The target is a DUF922 domain-containing protein from Brevundimonas, and the sequence used may represent one domain of it.

Target sequence: MIAVVLLSVGLGLGADDAPPPPSARLIEAAPAAASLPNTTIIGYSVSARNRSAVRRAINNSRPADRSGARHDAYTTWYFQPTFMRRNGECVPESADVHYNITITLPDLETRDQLSRGDRAAWDRYFGALVNHEVNHARIVNEGARRMLAAMRASTDCEAMQAAVRAGREEVSAASAQYDRQTRHGALEGAIF

The site comprised a set of strands bearing Y78, Q80, T82 and D96 to Y99, flanked by helical residues, including E93, R145, L148 and R152, and by the N-terminal loop. The binder was a 121-residue nanobody, numbered sequentially rather than by an antibody scheme.

Starting binder: QVQLVESGGGLVQAGGSLRLSCAASGFTISNSRTAWYRQAPGKEREWVAAISSLDGSPRYADSVKGRFTISRDNAKNTVYLQMNSLKPEDTAVYYCNVIRFLQGPGPREYWGQGTQVTVSA

Structure prediction before any mutation:
């Protein structure tokens, strides 16, 4: 009997927790993120009339990541690796990896009400913020490709499951390293 | 309603060719893992070919490499298996297999009803 083994780790987004769809404004402002495969954009509402009030509103509204740390934007992901068994043995050629990405961004509802200077500063900051999160998504995609290659090279079920665990750890470490190297995007211009 | 419908099977002489089709309805196959399996009489069902959901790359069982080609037409929501240089050993019922990746309930697996391929000596 062929059986599909699904090694999914659902990390907090069940059907009951589905986020609201992002505004057209947010999607139009983040085309690089909107064009990513397997990616969902979540916006959190920000309304304020000047730069300092916007910063305060973001600070008050920005969600916590899994560690409880709060950032202006962040990227989460989960992998859905699959493979088949035949008579209890894993079939490496049947291996596949799917992933889902969620990017959470501030949705400045009042952008057009800002002064010309504050609006320009916002646009530069937001572009850098989006680029930073898109780079996290690239890390995830590249890591998924390495995970799949390692699964396909596995000689038994233990090795295949180890390839999945190592791939998850590698992506987590690379994502954290990228944040350390860029001060969560600050060194790339994601400062408002 | 999810449905997979295979077609294109039949009787063919050794050395001949057939193209199998698997038309999907009720979902879009572009982000799915798609595969073909086969089962000969008295044998276990075995994997033949697959298209990865990750990068769209094809993979083949050793027994069919160089003779079979799997492809996907996303506009027609259909997966194909082009079978060339057929051998009597390729005689089997061929099944379409799809894994849909759903965020909430997780991955879901679907099978078609199968289409018979018979290769005469």
């Amino acid at each position: 009997m062929i059986a599909v083994v699904l090694l999914s780790v659902g990390l907090g987004l069940g059907a009951d927790d589905a986020p609201p769809p992002p505004s057209a404004r947010l999607i139009e402002a983040a085309p690089a993120a909107a064009s990513l495969p397997n990616t969902t954009i979540i916006g959190y509402s920000v309304s304020a009339r000047n730069r300092s009030a916007v910063r305060r509103a973001i600070n008050n509204s920005r969600p916590a990541d899994r560690s409880g740390a709060r950032h202006d934007a962040y990227t989460t992901w989960y992998f859905q690796p699959t493979f088949m068994r035949r008579n209890g043995e894993c079939v490496p050629e049947s291996a596949d990896v799917h992933y889902n990405i969620t990017i959470t961004l501030p949705d400045l509802e009042t952008r057009d009400q800002l002064s010309r200077g504050d609006r320009a500063a916002w646009d530069r900051y937001f572009g850098a913020l989006v680029n930073h999160e898109v780079n996290h998504a690239r890390i995830v995609n590249e890591g998924a490709r390495r995970m799949l290659a390692a699964m396909r090279a596995s000689t038994d079920c233990e090795a295949m499951q180890a390839a999945v665990r190592a791939g998850r750890e590698e992506v987590s470490a690379a994502s954290a390293q990228y944040d350390r190297q860029t001060r969560h995007g600050a060194l790339e211009g994601a400062i408002f | 309603q999810v449905q997979l419908v295979e077609s294109g099977g039949g009787l063919v002489q050794a050395g001949g060719s057939l193209r199998l089709s698997c038309a999907a309805s009720g979902f879009t196959i572009s982000n799915s893992r798609t595969a073909w399996y086969r089962q000969a009489p008295g044998k276990e069902r075995e994997w033949v070919a697959a298209i990865s959901s990750l990068d769209g790359s094809p993979r083949y069982a050793d027994s069919v490499k160089g003779r079979f080609t799997i492809s996907r037409d996303n506009a027609k929501n259909t997966v194909y298996l082009q079978m060339n240089s057929l051998k009597p050993e390729d005689t089997a019922v061929y099944y379409c297999n799809v894994i849909r990746f759903l965020q909430g309930p997780g991955p879901r697996e679907y099978w078609g009803q199968g289409t018979q391929v018979t290769v005469s000596a």

All structures and binding outcomes were computed, not measured. Each variant carried one binder substitution and was compared with the reference, the best design up to that point.

With L54S introduced in CDR2, the predicted affinity fell sharply. The leucine had rested against target Y99, A144, R145 and L148, whereas the serine variant could not be placed reliably on the target. A small polar side chain probably could not replace this nonpolar contact.

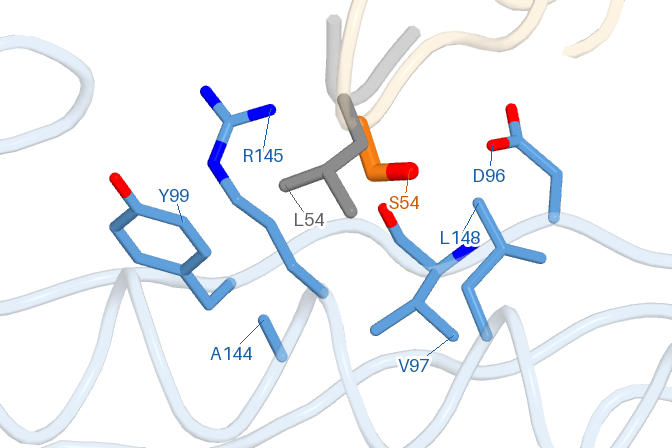
L54S laid onto the earlier pose near target Y99, A144, R145 and L148, with the old side chain gray, the new one orange and target residues blue. Dashes in these pictures mark polar contacts in a single prediction; only those that persist from model to model count as bonds in the text.

Relative to the reference, S52E in CDR2 gave weaker predicted binding. The serine's hydrogen bond to target D96 was exchanged for a salt bridge with target R152. Although binder R33 also gained a salt bridge with D96, the new ion pairs apparently did not make up for the short hydroxyl.

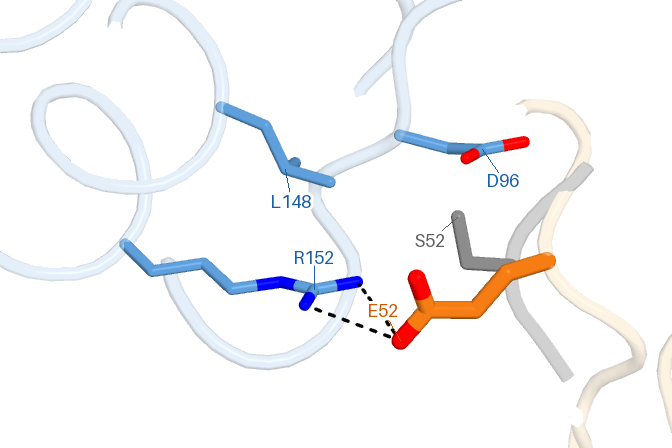
S52E with target D96, L148 and R152.

In the computational screen, G106E in CDR3 was predicted to strengthen binding. Both residues only grazed target Q80, so direct contact did not explain the gain. Elsewhere, binder K65 formed a salt bridge with target E93, and the binder L102 backbone bonded to target N100. This variant became the reference.

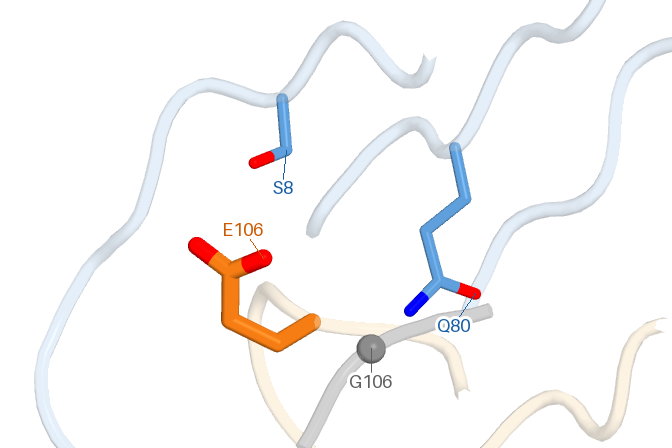
G106E with target S8 and Q80.

S53A in CDR2 was expected to leave binding about the same. Alanine lost the side-chain hydrogen bond to target D96 but kept the backbone one, suggesting that the hydroxyl added little. The substitution was not retained.

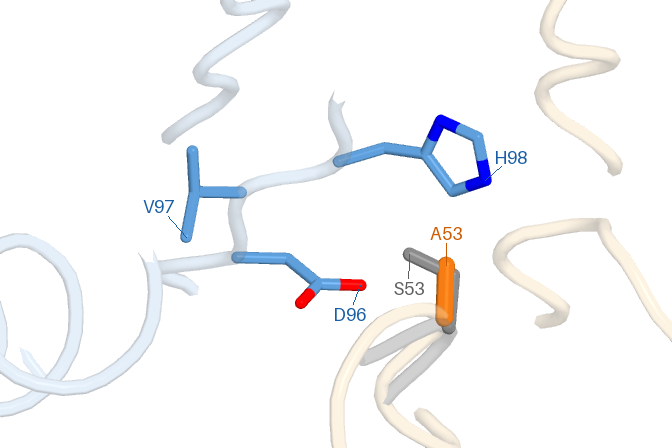
S53A with target D96, V97 and H98.

With Q103W introduced in CDR3, the modelled affinity fell. Glutamine had hydrogen-bonded to target T40 and T102 and lain against N100. Tryptophan kept the T102 bond and contacted target A18, P19 and T40, but the binder's L102 backbone bond and K65 salt bridge disappeared. The slimmer amide seemed better suited to these polar strand residues.

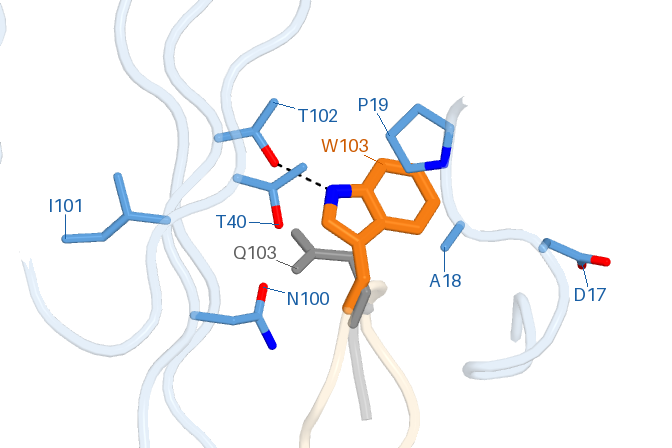
Q103W with target A18, P19, T40, N100 and T102.

Against the reference, R59N in CDR2 was computed to bind more weakly. Arginine had formed a salt bridge with target E93 while lying against target R152, despite their like charges. The shorter, neutral asparagine scarcely reached either, and binder K65 also lost E93. Loss of this charge pairing was a likely cause.

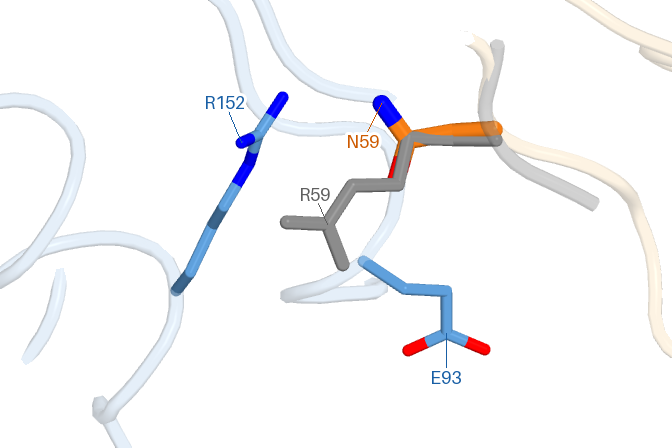
R59N with target E93 and R152.

The screen predicted that L102G in CDR3 would weaken binding. The backbone hydrogen bond from leucine to target N100 gave way to a marginal contact. Glycine may have made the loop too flexible to hold that bond.

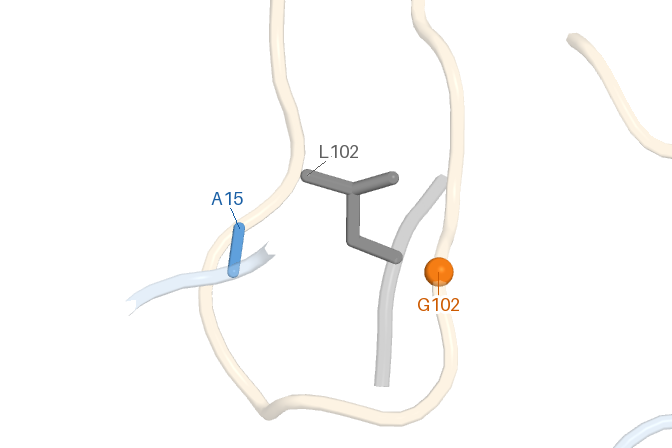
L102G with target A15.

L54F was expected to weaken binding. Phenylalanine kept the leucine's contacts with target Y99, A144, R145 and L148 but lost V97, and the binder K65 salt bridge broke. Together with the serine result, this suggested a preference for a nonpolar side chain of leucine's size and shape.

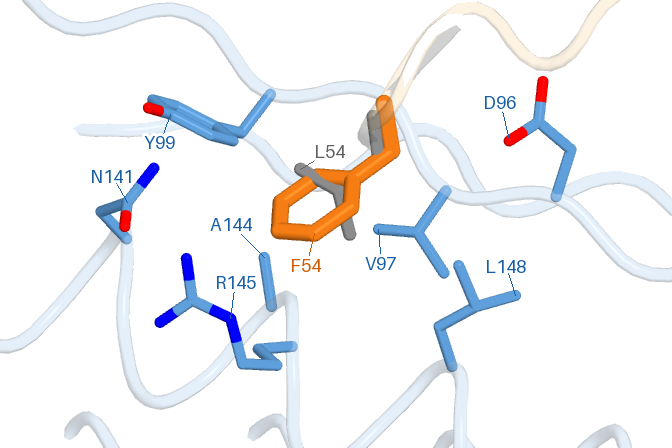
L54F with target V97, Y99, A144, R145 and L148.

With L102Y introduced, the predicted affinity fell. Tyrosine preserved the backbone hydrogen bond to target N100, so the contacts did not explain the loss. Retaining that bond was evidently not enough to replace leucine.

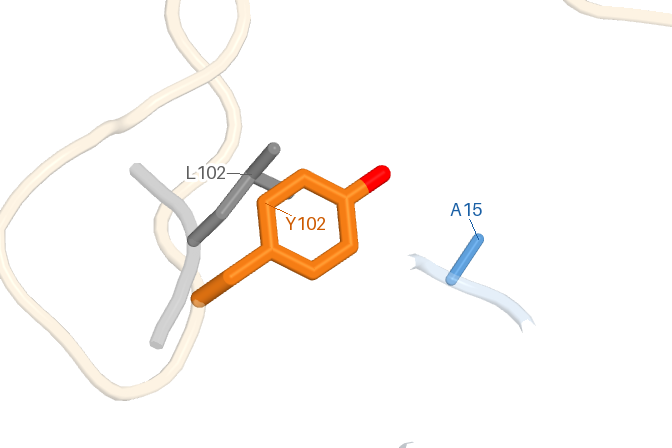
L102Y with target A15.

Compared with the reference, P107L in CDR3 gave stronger predicted binding. Proline had rested on target Q80, whereas leucine only brushed target T82. Binder S53 gained a hydrogen bond to target H98 and the binder E106 backbone gained one to Q80, although the K65 salt bridge and the bond from binder Q103 to target T102 were lost. Removing the proline ring may have let the loop settle differently. G106E/P107L became the reference.

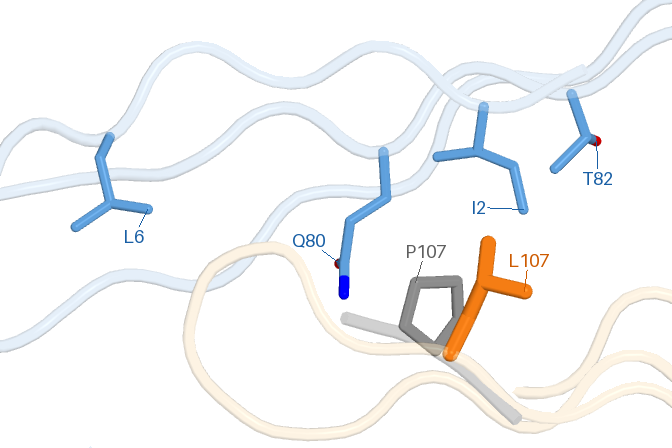
P107L with target I2, L6, Q80 and T82.

In the screen, E106A was predicted to leave binding essentially unchanged. Alanine made the same backbone hydrogen bond to target Q80 as glutamate, implying that the earlier gain at this position did not depend on negative charge. E106 was kept.

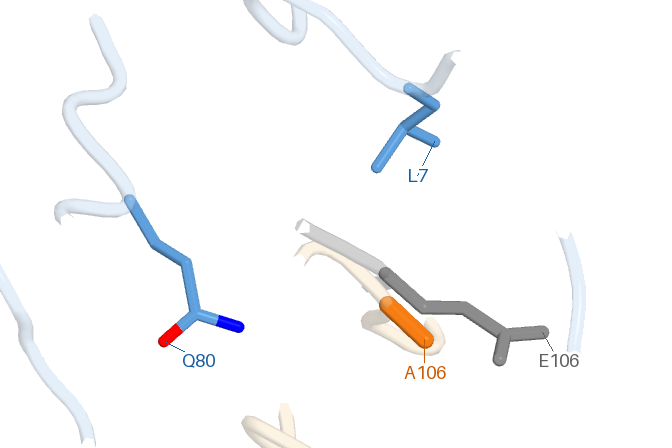
E106A with target L7 and Q80.

G104E in CDR3 was expected to weaken binding. The glycine backbone had bonded to target Q80 and N100. Glutamate instead formed a salt bridge with target R66 and touched Y78, while the binder L102 backbone also lost a bond to Q80. A side chain here probably disturbed the loop's close approach to the strands.

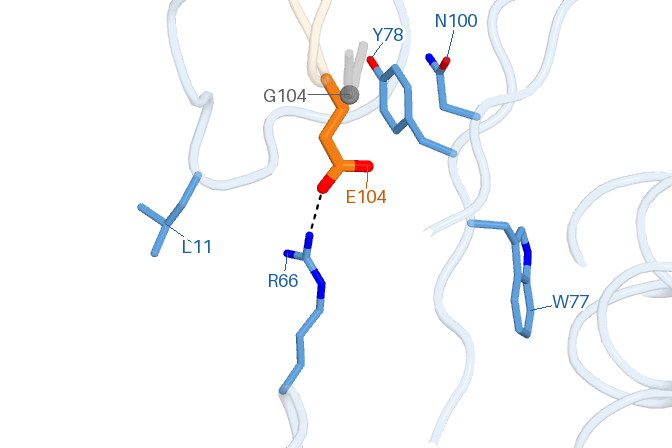
G104E with target R66, Y78 and N100.

With S52Y introduced, the computed affinity dropped steeply. Tyrosine lay against target S94 and D96 and bonded to the S94 backbone, but the serine's hydrogen bond to D96 was gone. The binder shifted, separating its R33 from D96 and its E46 from target R86. As with glutamate, a larger residue appeared unable to take over the serine's role.

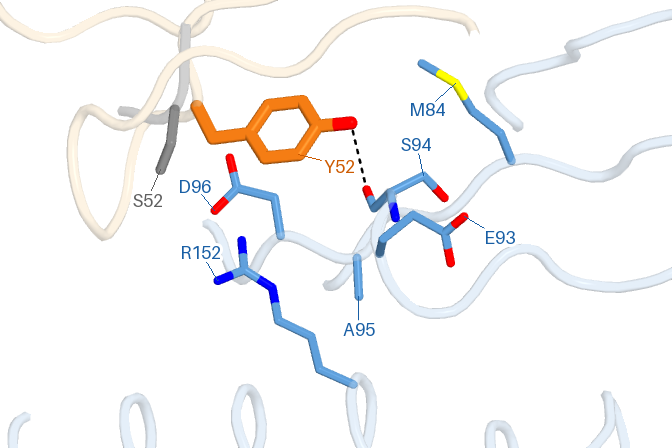
S52Y, with the old binder laid onto the new pose, near target S94, D96 and R152.

Against the G106E/P107L reference, S53A gave stronger predicted binding. Alanine gave up side-chain hydrogen bonds to target D96 and H98 while keeping the backbone bond to D96. The binder repositioned, bringing its R33 and I99 against H98 and its F101 against target Y78, at the cost of backbone bonds from binder L102 and G104 to target Q80. Because S53A had been neutral earlier, its benefit appeared to depend on P107L, perhaps through closer packing around H98. S53A/G106E/P107L became the reference.

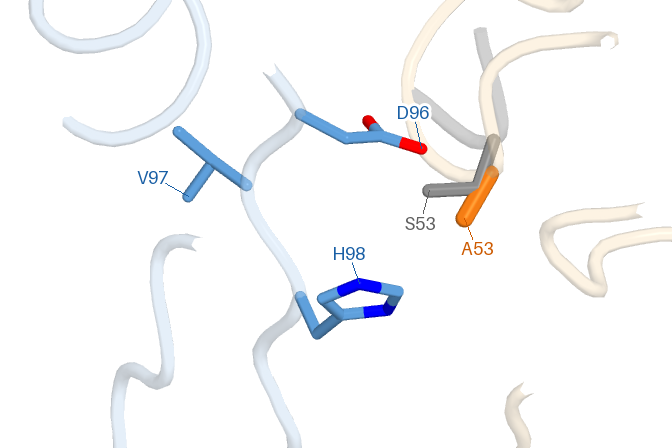
S53A with target D96, V97 and H98.

The screen predicted weaker binding for R59L. Leucine lost the arginine's salt bridge with target E93 and made only glancing contact with E93, A95 and R152, and the binder moved. A nonpolar side chain seemed a poor match for this charged patch.

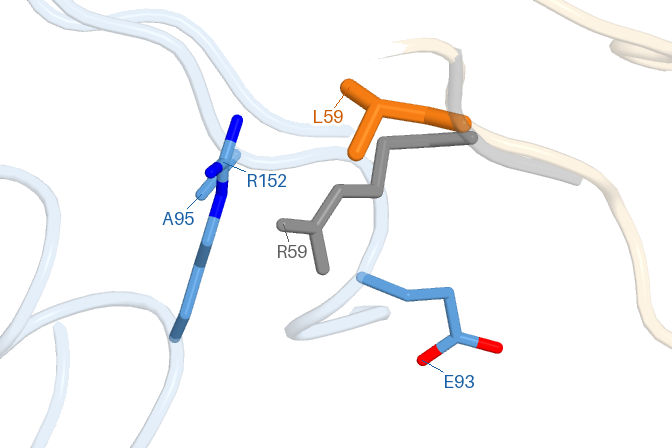
R59L with target E93, A95 and R152.

R108G in CDR3 was expected to weaken binding. Arginine had only skimmed target L7 and A15, and glycine made no consistent contact. The binder shifted, with its F101 leaving target F79 and its Q103 leaving target P19 and T40. The effect was probably indirect, through the shape of the loop.

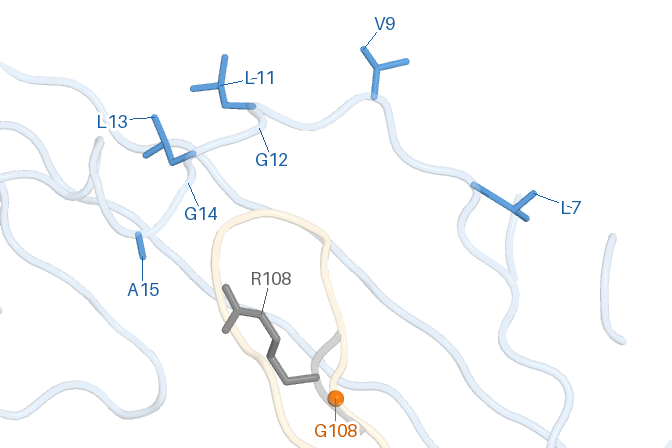
R108G with target L7, V9 and A15.

With R59E introduced, the predicted affinity fell. Glutamate touched target E93 without the arginine's salt bridge and did not pair with target R152, while binder D62 also came close to E93. All the replacements at position 59 thus suggested that pairing with E93 outweighed any repulsion from R152.

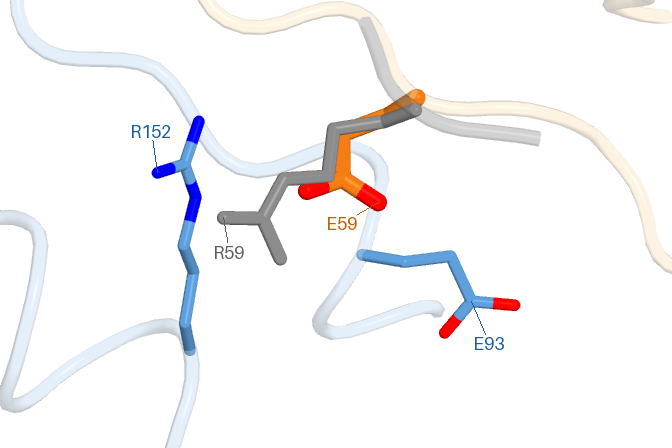
R59E with target E93 and R152.

The best design overall was S53A/G106E/P107L. It was predicted to bind far more strongly than the starting nanobody, and its interface was modelled with confidence.

Final binder: QVQLVESGGGLVQAGGSLRLSCAASGFTISNSRTAWYRQAPGKEREWVAAISALDGSPRYADSVKGRFTISRDNAKNTVYLQMNSLKPEDTAVYYCNVIRFLQGPELREYWGQGTQVTVSA

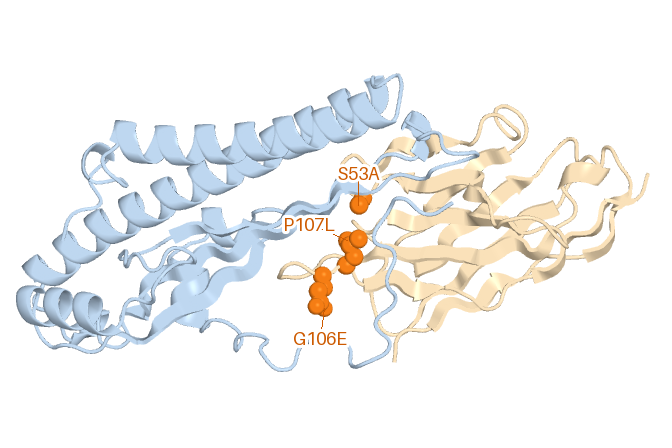
The final complex, with the target pale blue, the binder pale orange and the side chains that differ from the start as orange spheres.

For this target, the predictions favored a compact CDR2 anchored on target D96. Binder position 52 needed a small hydrogen-bonding side chain, and position 53 bonded through its backbone, with alanine preferred once L107 was present. Leucine was favored at position 54, against target Y99, A144, R145 and L148, and the long, positive arginine at position 59, opposite target E93. Binder D55 and S57 engaged target R152, and binder F101 spanned target Y78 to Q80 and H98 to N100, but these positions were not varied.

In CDR3, the predictions favored glutamine at position 103 for target T40 and T102, and glycine at 104 for backbone bonding to target N100. They also favored keeping L102 and R108, using glutamate or alanine at 106, and placing leucine rather than proline at 107. They argued against enlarging positions 52, 103 or 104, putting a small polar or aromatic residue at 54, removing the positive charge at 59, or introducing glycine at 102 or 108. New salt bridges did not improve predicted binding where they displaced hydrogen bonds to the target's strands.